# Interface substitutions in a minibinder against a DUF3024 protein

The target is a DUF3024 domain-containing protein from Pseudomonadota.

Target sequence: MSVIEDFNDSELWIIRTTLKERYRYGQNIEIQLADSELRLNPETPELTWCPTVYWEINPVSFVIFKTAPERYRCQFFYGENELYSTGIEEYDNISECVTTLLQMQADHEGKKNL

Starting binder sequence: VTEYRVTSVVLYPDGEAWLYDDGEAIPLDPDNAERLAERLIEAFRRAARANLDLEYVGFRPRDPDRGRTRAWIHEVER

Predicted complex (target, then binder):
């Protein structure tokens, strides 16, 4: 059993930079560090604590999980009980992960308002 | 995008705890909130291990003064 490697400074910088550029006008979004309990292998009951980056853009919460070196998953949720996952189970590029997460949430938000 | 509707237990930094289900927010007994939340979280984790198809079951902030501890139990919407 191995401990999941934490996010490094480069990964965190990429997340912060992407958020700053996406929301550059009028917003300063601070990320928070956390740990999340995930089922990494859908064929087993085992749960694993993974390093997590969290941020909010009211009313939406965002999470990116590090599941292995250079492996990431992500979700967004509304309130405390309405969770959404993207269609891609795992990313091998942090910039792609963060960008896709933001785009999928934005697309979802547009559909809810129509 | 896949939606998961879940029942959640949330423990706040000030020691309050809440149960969120189907659009309702129900506070846990303030005299026992933390202890009751911990017992519910463990029950949710046991349920998630057994028969639930829920990938994401718990969240724990690294700074306990700034974030909420959360646990989820699966309720299928699709």
């Amino acid at each position: 059993m191995s401990v999941i490697e934490d996010f490094n400074d480069s990964e965190l910088w990429i997340i912060r930079t992407t958020l700053k550029e996406r929301y550059r006008y009028g917003q300063n979004i601070e990320i928070q560090l956390a740990d999340s309990e995930l089922r990494l292998n859908p064929e087993t009951p085992e749960l694993t604590w993974c390093p997590t980056v969290y941020w909010e853009i009211n009313p939406v919460s965002f999470v990116i999980f590090k599941t292995a070196p250079e492996r990431y998953r992500c979700q967004f949720f509304y309130g405390e009980n309405e969770l959404y996952s993207t269609g891609i189970e795992e990313y091998d590029n942090i910039s792609e992960c963060v960008t896709t997460l933001l785009q999928m949430q934005a697309d979802h938000e547009g559909k809810k308002n129509l | 995008v896949t939606e998961y509707r879940v029942t959640s237990v949330v423990l706040y930094p000030d020691g309050e705890a809440w149960l969120y289900d189907d659009g309702e927010a129900i506070p846990l007994d303030p005299d026992n909130a933390e202890r009751l939340a911990e017992r519910l979280i463990e029950a949710f984790r046991r349920a998630a291990r057994a028969n639930l198809d829920l990938e994401y079951v718990g969240f724990r902030p690294r700074d306990p003064d700034r974030g909420r501890t959360r646990a989820w139990i699966h309720e299928v919407e699709r």

All structures and effects described here are computed predictions that have not been checked by experiment.

## 1. Arg5 to Gln and Arg62 to Glu

In the starting binder, the first baseline, Arg5 touches target Glu82, while Arg62 forms salt bridges with target Asp6 and Asp35. With both substitutions, predicted binding is much weaker. The variant cannot be placed reliably, probably because glutamate brings a negative charge to two aspartates, although Gln5 may contribute.

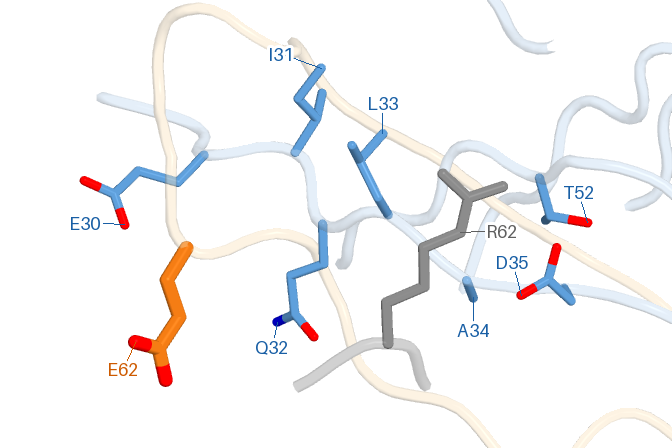
Arg62 to Glu, overlaid on the baseline near target Leu33 and Asp35, with the old side chain gray, the new one orange and target residues blue. Dashes in these pictures mark polar contacts in a single prediction; a bond that most other predictions lack is treated as absent in the text.

## 2. Glu3 to Ile and Ser8 to Asn

Binder Glu3 lies against target Tyr84, near the like-charged Glu82, and binder Ser8 hydrogen-bonds to the backbone of target Glu80. The pair is predicted to weaken binding greatly. No clear complex emerges; the longer asparagine may not fit where serine bonds.

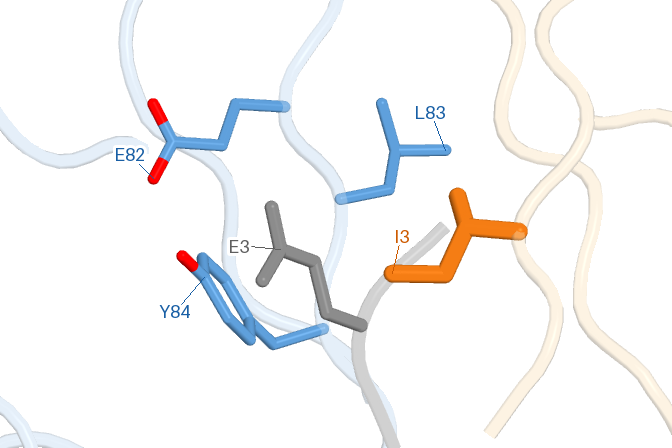
Glu3 to Ile, overlaid on the baseline beside target Glu82 and Tyr84.

## 3. Glu55 to Ile and Val57 to Lys

These binder residues make backbone hydrogen bonds with target Arg39 and Glu37, respectively, and the valine also touches target Leu47. The predicted effect is strongly negative, leaving the new contacts uncertain. Valine favors extended strands, so its loss may loosen the pairing.

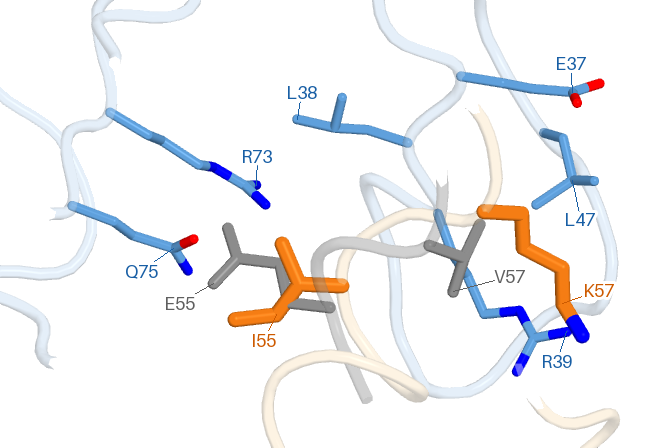
Glu55 to Ile and Val57 to Lys, with target Glu37, Arg39 and Leu47.

## 4. Tyr4 to Arg, Leu54 to Lys and Val57 to Ser

Binder Tyr4 rests against target Leu83 and Ser85, while the backbones of binder Leu54 and Val57 bond to target Arg39 and Glu37. This variant is expected to be a much weaker binder. It finds no dependable position, plausibly because all three substitutions sacrifice hydrophobic surface.

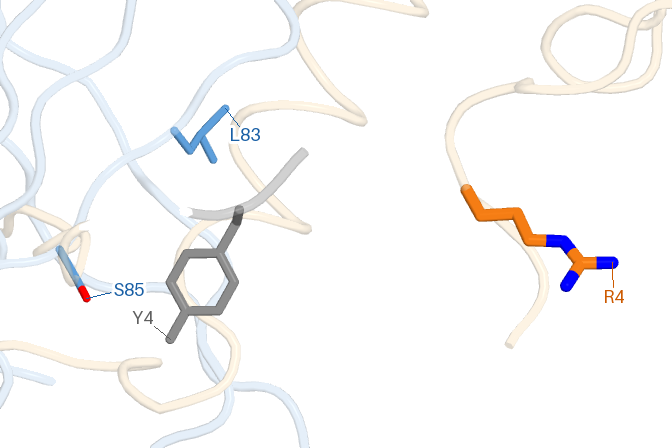
Tyr4 to Arg, superimposed on the baseline beside target Leu83 and Ser85.

## 5. Glu55 to Tyr and Phe59 to Arg

Binder Glu55 pairs with the backbone of target Arg39, and binder Phe59 covers target Ala34, Tyr54 and Val63. Predicted binding is far weaker. The new contacts are unresolved, but a charged arginine seems poorly suited to that largely nonpolar patch.

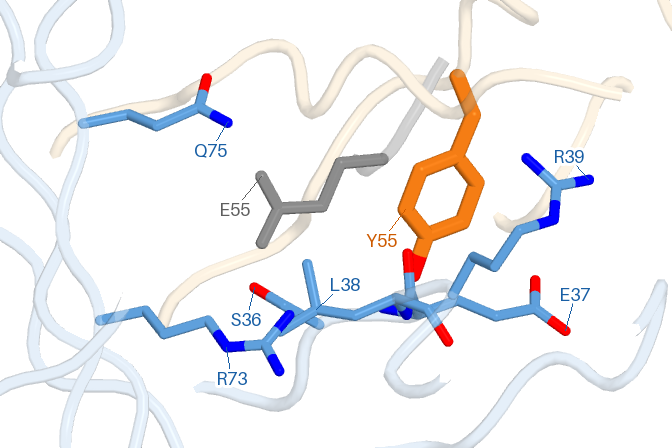
Glu55 to Tyr, overlaid on the baseline near target Leu38 and Arg39.

## 6. Thr2 to Gln, Tyr4 to Arg and Val57 to Lys

The original binder residues pair through their backbones with target Ser85, Leu83 and Glu37, respectively. Replacing them is predicted to weaken binding severely. No reliable arrangement results, perhaps because both pairing strands lose residues that favor a sheet.

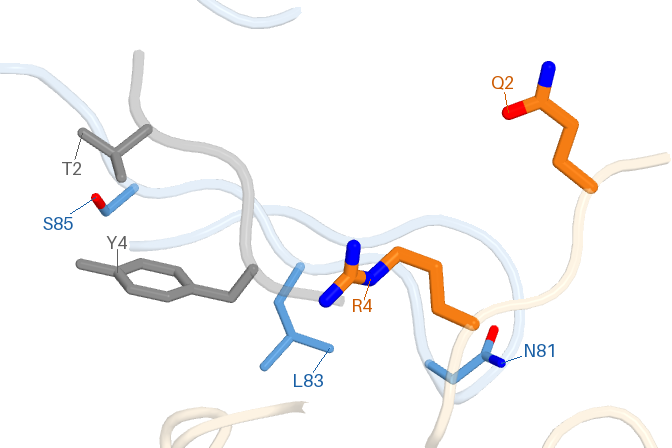
Tyr4 to Arg and Thr2 to Gln, overlaid on the baseline along target Leu83 and Ser85.

## 7. Thr2 to Ser, Leu54 to Asp and Val57 to Arg

At these positions the binder backbone bonds to target Ser85, Arg39 and Glu37. The predicted effect is sharply negative, and the complex is poorly defined. Arginine could in principle pair with target Glu37, but any such benefit appears insufficient.

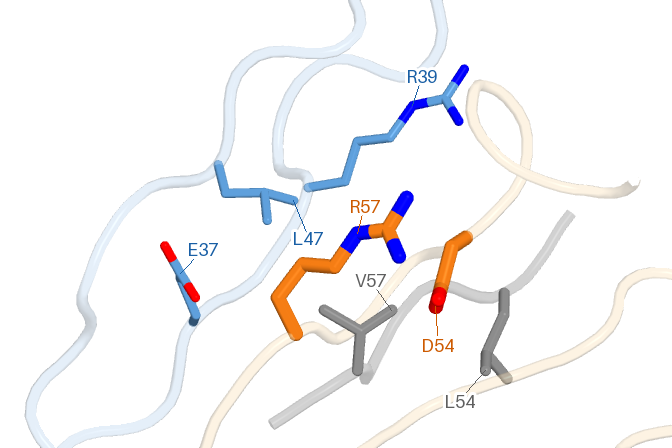
Val57 to Arg and Leu54 to Asp, with target Glu37, Arg39 and Leu47.

## 8. Phe59 to Ser, Arg62 to Ile and Arg70 to Tyr

Binder Phe59 occupies the patch around target Tyr54, while Arg62 forms salt bridges with target Asp6 and Asp35, and Arg70 with target Glu80. A far weaker binder is expected. Its placement is uncertain, likely reflecting the combined loss of aromatic packing and charge pairing.

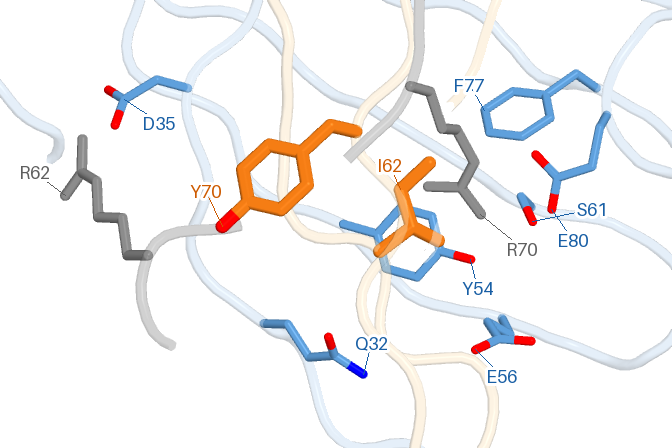
Arg62 to Ile and Arg70 to Tyr, superimposed on the baseline near target Asp35, Tyr54 and Glu80.

## 9. Thr2 to Ile, Arg49 to Leu and Leu54 to Ala

The baseline is still the starting binder, whose Thr2 and Leu54 backbones bond to target Ser85 and Arg39, and whose helical Arg49 touches target Leu47. Predicted binding is stronger, and this variant becomes the baseline.

Binder Ile2 and Ala54 retain those bonds, Ile2 also reaches target Gly87, and binder Leu49 meets target Leu47. Binder Tyr12 gains a hydrogen bond to target Glu80, although binder Val6, Glu55 and Tyr56 lose hydrogen bonds. Better nonpolar matching may explain the gain, but no substitution can be credited alone.

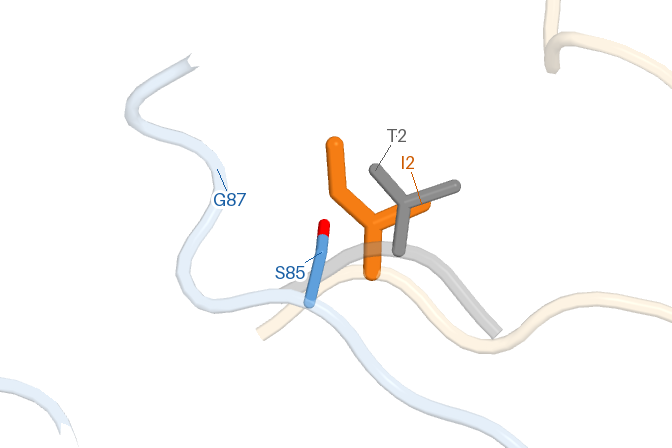
Thr2 to Ile, with target Ser85 and Gly87.

## 10. Val10 to Tyr, Leu49 to Ile and Arg62 to Gly

In the new baseline, Val10 touches target Glu80, Leu49 touches target Leu47, and Arg62 bridges target Asp6 and Asp35. These substitutions are predicted to weaken binding greatly. No convincing complex forms, possibly because glycine removes the salt bridges and loosens the loop.

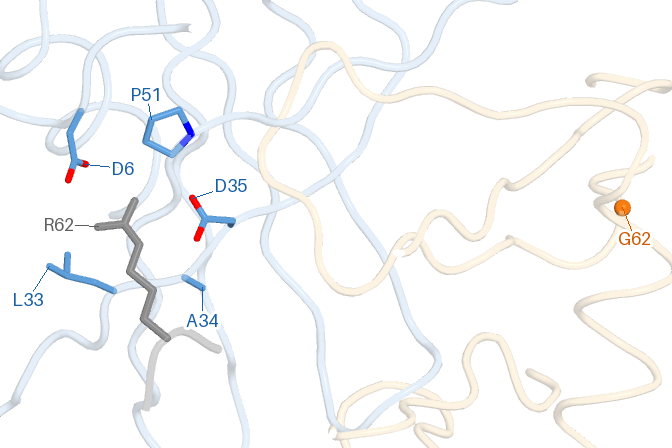
Arg62 to Gly, overlaid on the baseline near target Asp6 and Asp35.

## 11. Tyr12 to Ser and Phe59 to Trp

Binder Tyr12 hydrogen-bonds to target Glu80, and binder Phe59 sits against target Ala34, Thr52 and Tyr54. The predicted effect is strongly negative, with no trustworthy placement. Tryptophan may be too bulky for the patch, or serine too short to reach the glutamate.

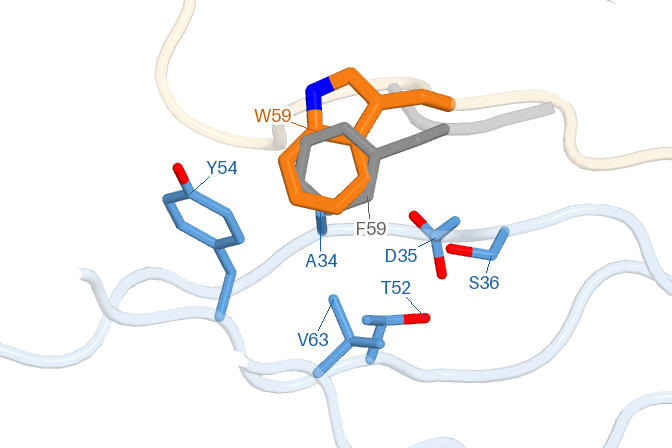
Phe59 to Trp, with target Ala34, Thr52, Tyr54 and Val63.

## 12. Arg45 to Tyr and Arg60 to Gly

Binder Arg45 forms a salt bridge with target Glu37; binder Arg60 pairs with the target backbone at Asp35 and leans on Trp49. Predicted binding is much weaker. Although the geometry is unresolved, a lost salt bridge and a more flexible strand are plausible causes.

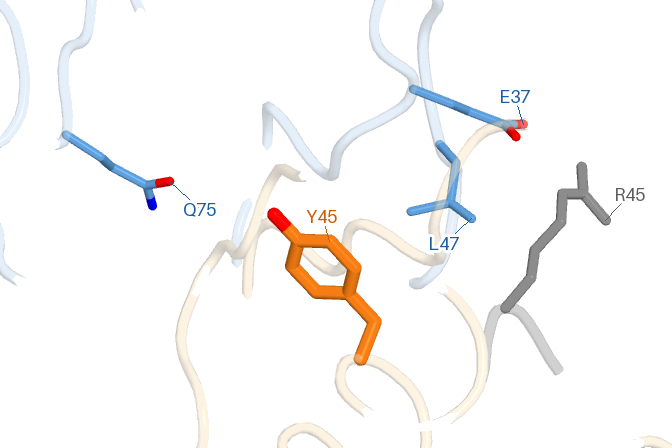
Arg45 to Tyr, superimposed on the baseline beside target Glu37 and Leu47.

## 13. Ser8 to Val, Val10 to Pro and Leu52 to Pro

Binder Ser8 and Val10 contact target Glu80, while binder Leu52 nestles against the target loop at Arg39, Glu43, Thr44 and Pro45. The variant is expected to be a far weaker binder.

Binder Val8 lacks the bonding hydroxyl, Pro10 makes no consistent contact, and Pro52 only grazes the loop. Binder Val1 also loses its packing against target Phe76, Tyr84 and Met104, suggesting that proline may distort the first strand.

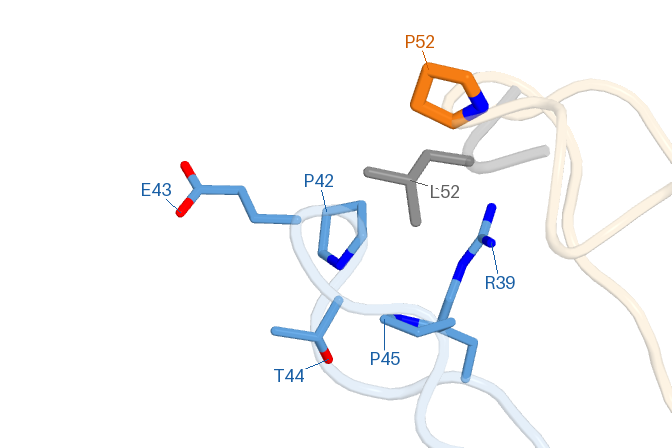
Leu52 to Pro, with target Arg39 and Pro42 through Pro45.

## 14. Glu3 to Phe and Val57 to Asp

Binder Glu3 adjoins target Glu82 and Tyr84, and in this baseline Val57 contacts target Phe65. The pair is predicted to weaken binding severely. The binder has no settled position, perhaps because burying aspartate against an aromatic ring is costly.

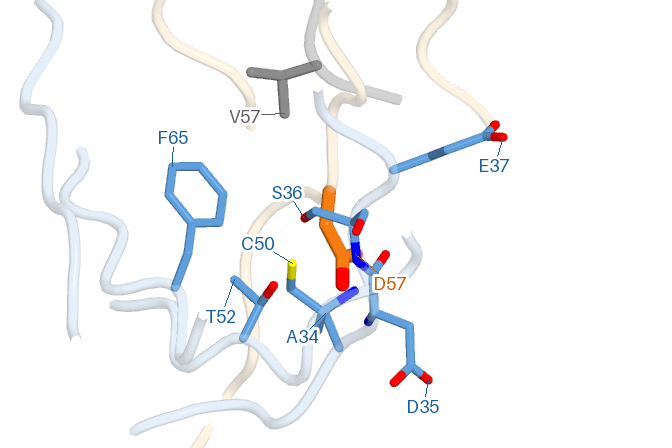
Val57 to Asp, overlaid on the baseline near target Ser36, Glu37 and Phe65.

## 15. Ala54 to Ser, Val57 to Glu and Arg62 to Pro

Binder Ala54 bonds to target Arg39, Val57 touches target Phe65, and Arg62 supplements its salt bridges with backbone pairing to target Leu33. The predicted effect is heavily negative, and no contacts can be assigned. Glutamate probably mismatches a nonpolar site, while proline lacks both the charge and the backbone amide hydrogen.

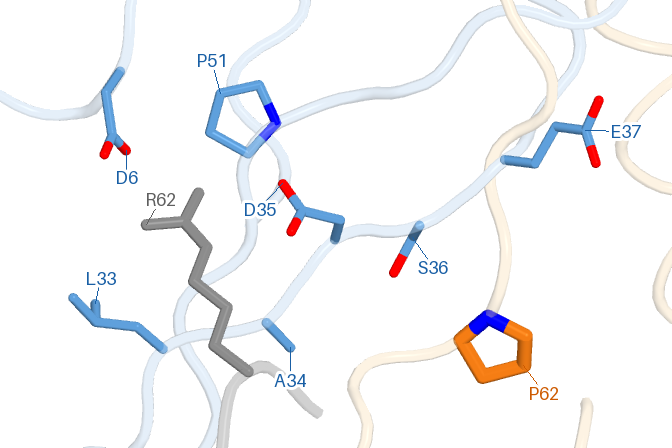
Arg62 to Pro, overlaid on the baseline near target Asp6, Leu33 and Asp35.

## 16. Glu3 to Trp and Arg45 to Phe

Binder Glu3 touches target Tyr84, and binder Arg45 contacts target Glu37 and Leu47. Predicted binding is far weaker, without a well-defined complex. As in variant 12, losing the salt bridge to target Glu37 may matter, though tryptophan's bulk could too.

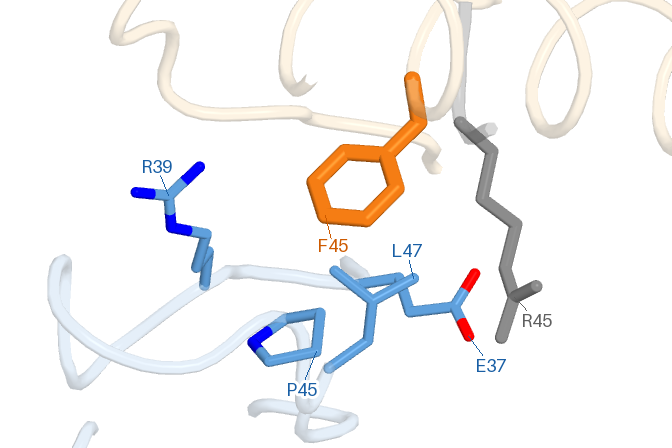
Arg45 to Phe, with target Glu37 and Leu47.

## 17. Glu3 to Phe and Gly58 to Leu

Binder Glu3 holds a negative charge near target Glu82, while binder Gly58 offers only backbone pairing with target Glu37. The substitutions are predicted to strengthen binding, and both enter the baseline.

Binder Phe3 lies against target Glu82 and Tyr84, and binder Leu58 keeps the pairing while reaching target Trp49. Binder Arg5 gains a salt bridge with target Glu82. Relief of repulsion and added packing are likely reasons. Since Phe3 also appears in variant 14, Asp57 is the likelier cause of that loss.

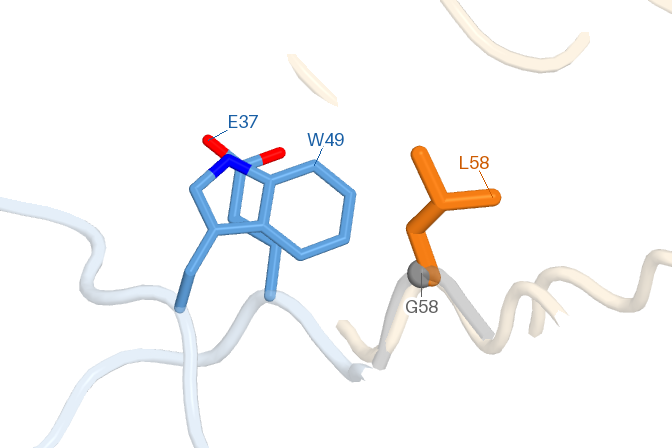
Gly58 to Leu, with target Glu37 and Trp49.

## 18. Arg60 to Lys, Pro61 to Ala and Arg70 to Glu

Binder Arg60 contacts target Asp35 and Trp49, Pro61 brushes target Leu33 and Ala34, and Arg70 forms a salt bridge with target Glu80. Predicted binding is essentially unchanged, so the baseline stays.

Binder Lys60 and Ala61 reproduce the old contacts. Binder Glu70, however, faces a like charge, and the salt bridges from binder Arg5 and Arg68 to target Glu82 and Glu56 disappear. The contacts do not explain why this costs so little.

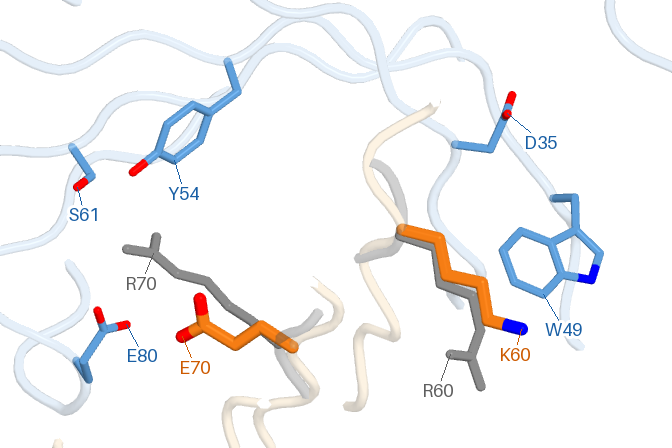
Arg60 to Lys and Arg70 to Glu, with target Asp35, Trp49 and Glu80.

## The final design and the target's preferences

Variant 17 is the best design, with far stronger predicted binding than the start. It carries Ile2, Phe3, Leu49, Ala54 and Leu58.

Final binder sequence: VIFYRVTSVVLYPDGEAWLYDDGEAIPLDPDNAERLAERLIEAFRRAALANLDAEYVLFRPRDPDRGRTRAWIHEVER

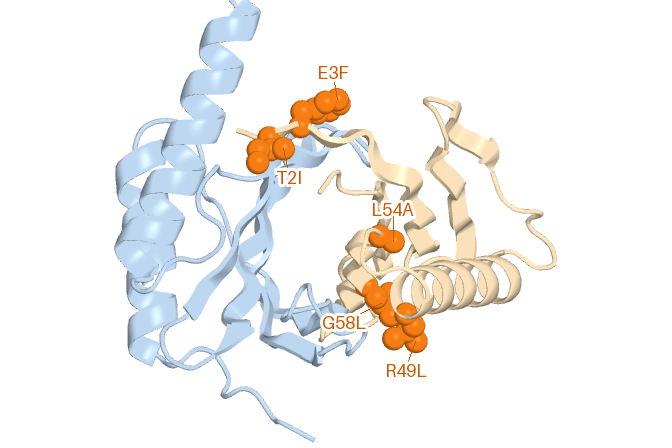
The final complex, with the target pale blue, the binder pale orange and the substituted side chains as orange spheres.

The predictions favor a binder that pairs with two stretches of target backbone: binder positions 2, 4 and 6 with target Ser85, Leu83 and Asn81, and positions 58, 60 and 62 with target Glu37, Asp35 and Leu33. Around this framework they favor nonpolar binder side chains: Phe3 against target Tyr84, Leu49 against Leu47, Leu52 against Pro45, Val57 against Phe65, Leu58 against Trp49 and Phe59 against Tyr54. They also favor keeping binder Arg45 and Arg62 opposite acidic residues, whereas lysine at 60 and glutamate at 70 appear tolerated.

Because substitutions always come in groups, individual liabilities remain inferences. The predictions nonetheless argue against polar or charged residues at binder position 57, replacing Tyr4, Ser8 or Phe59, and introducing proline or glycine into the pairing strands.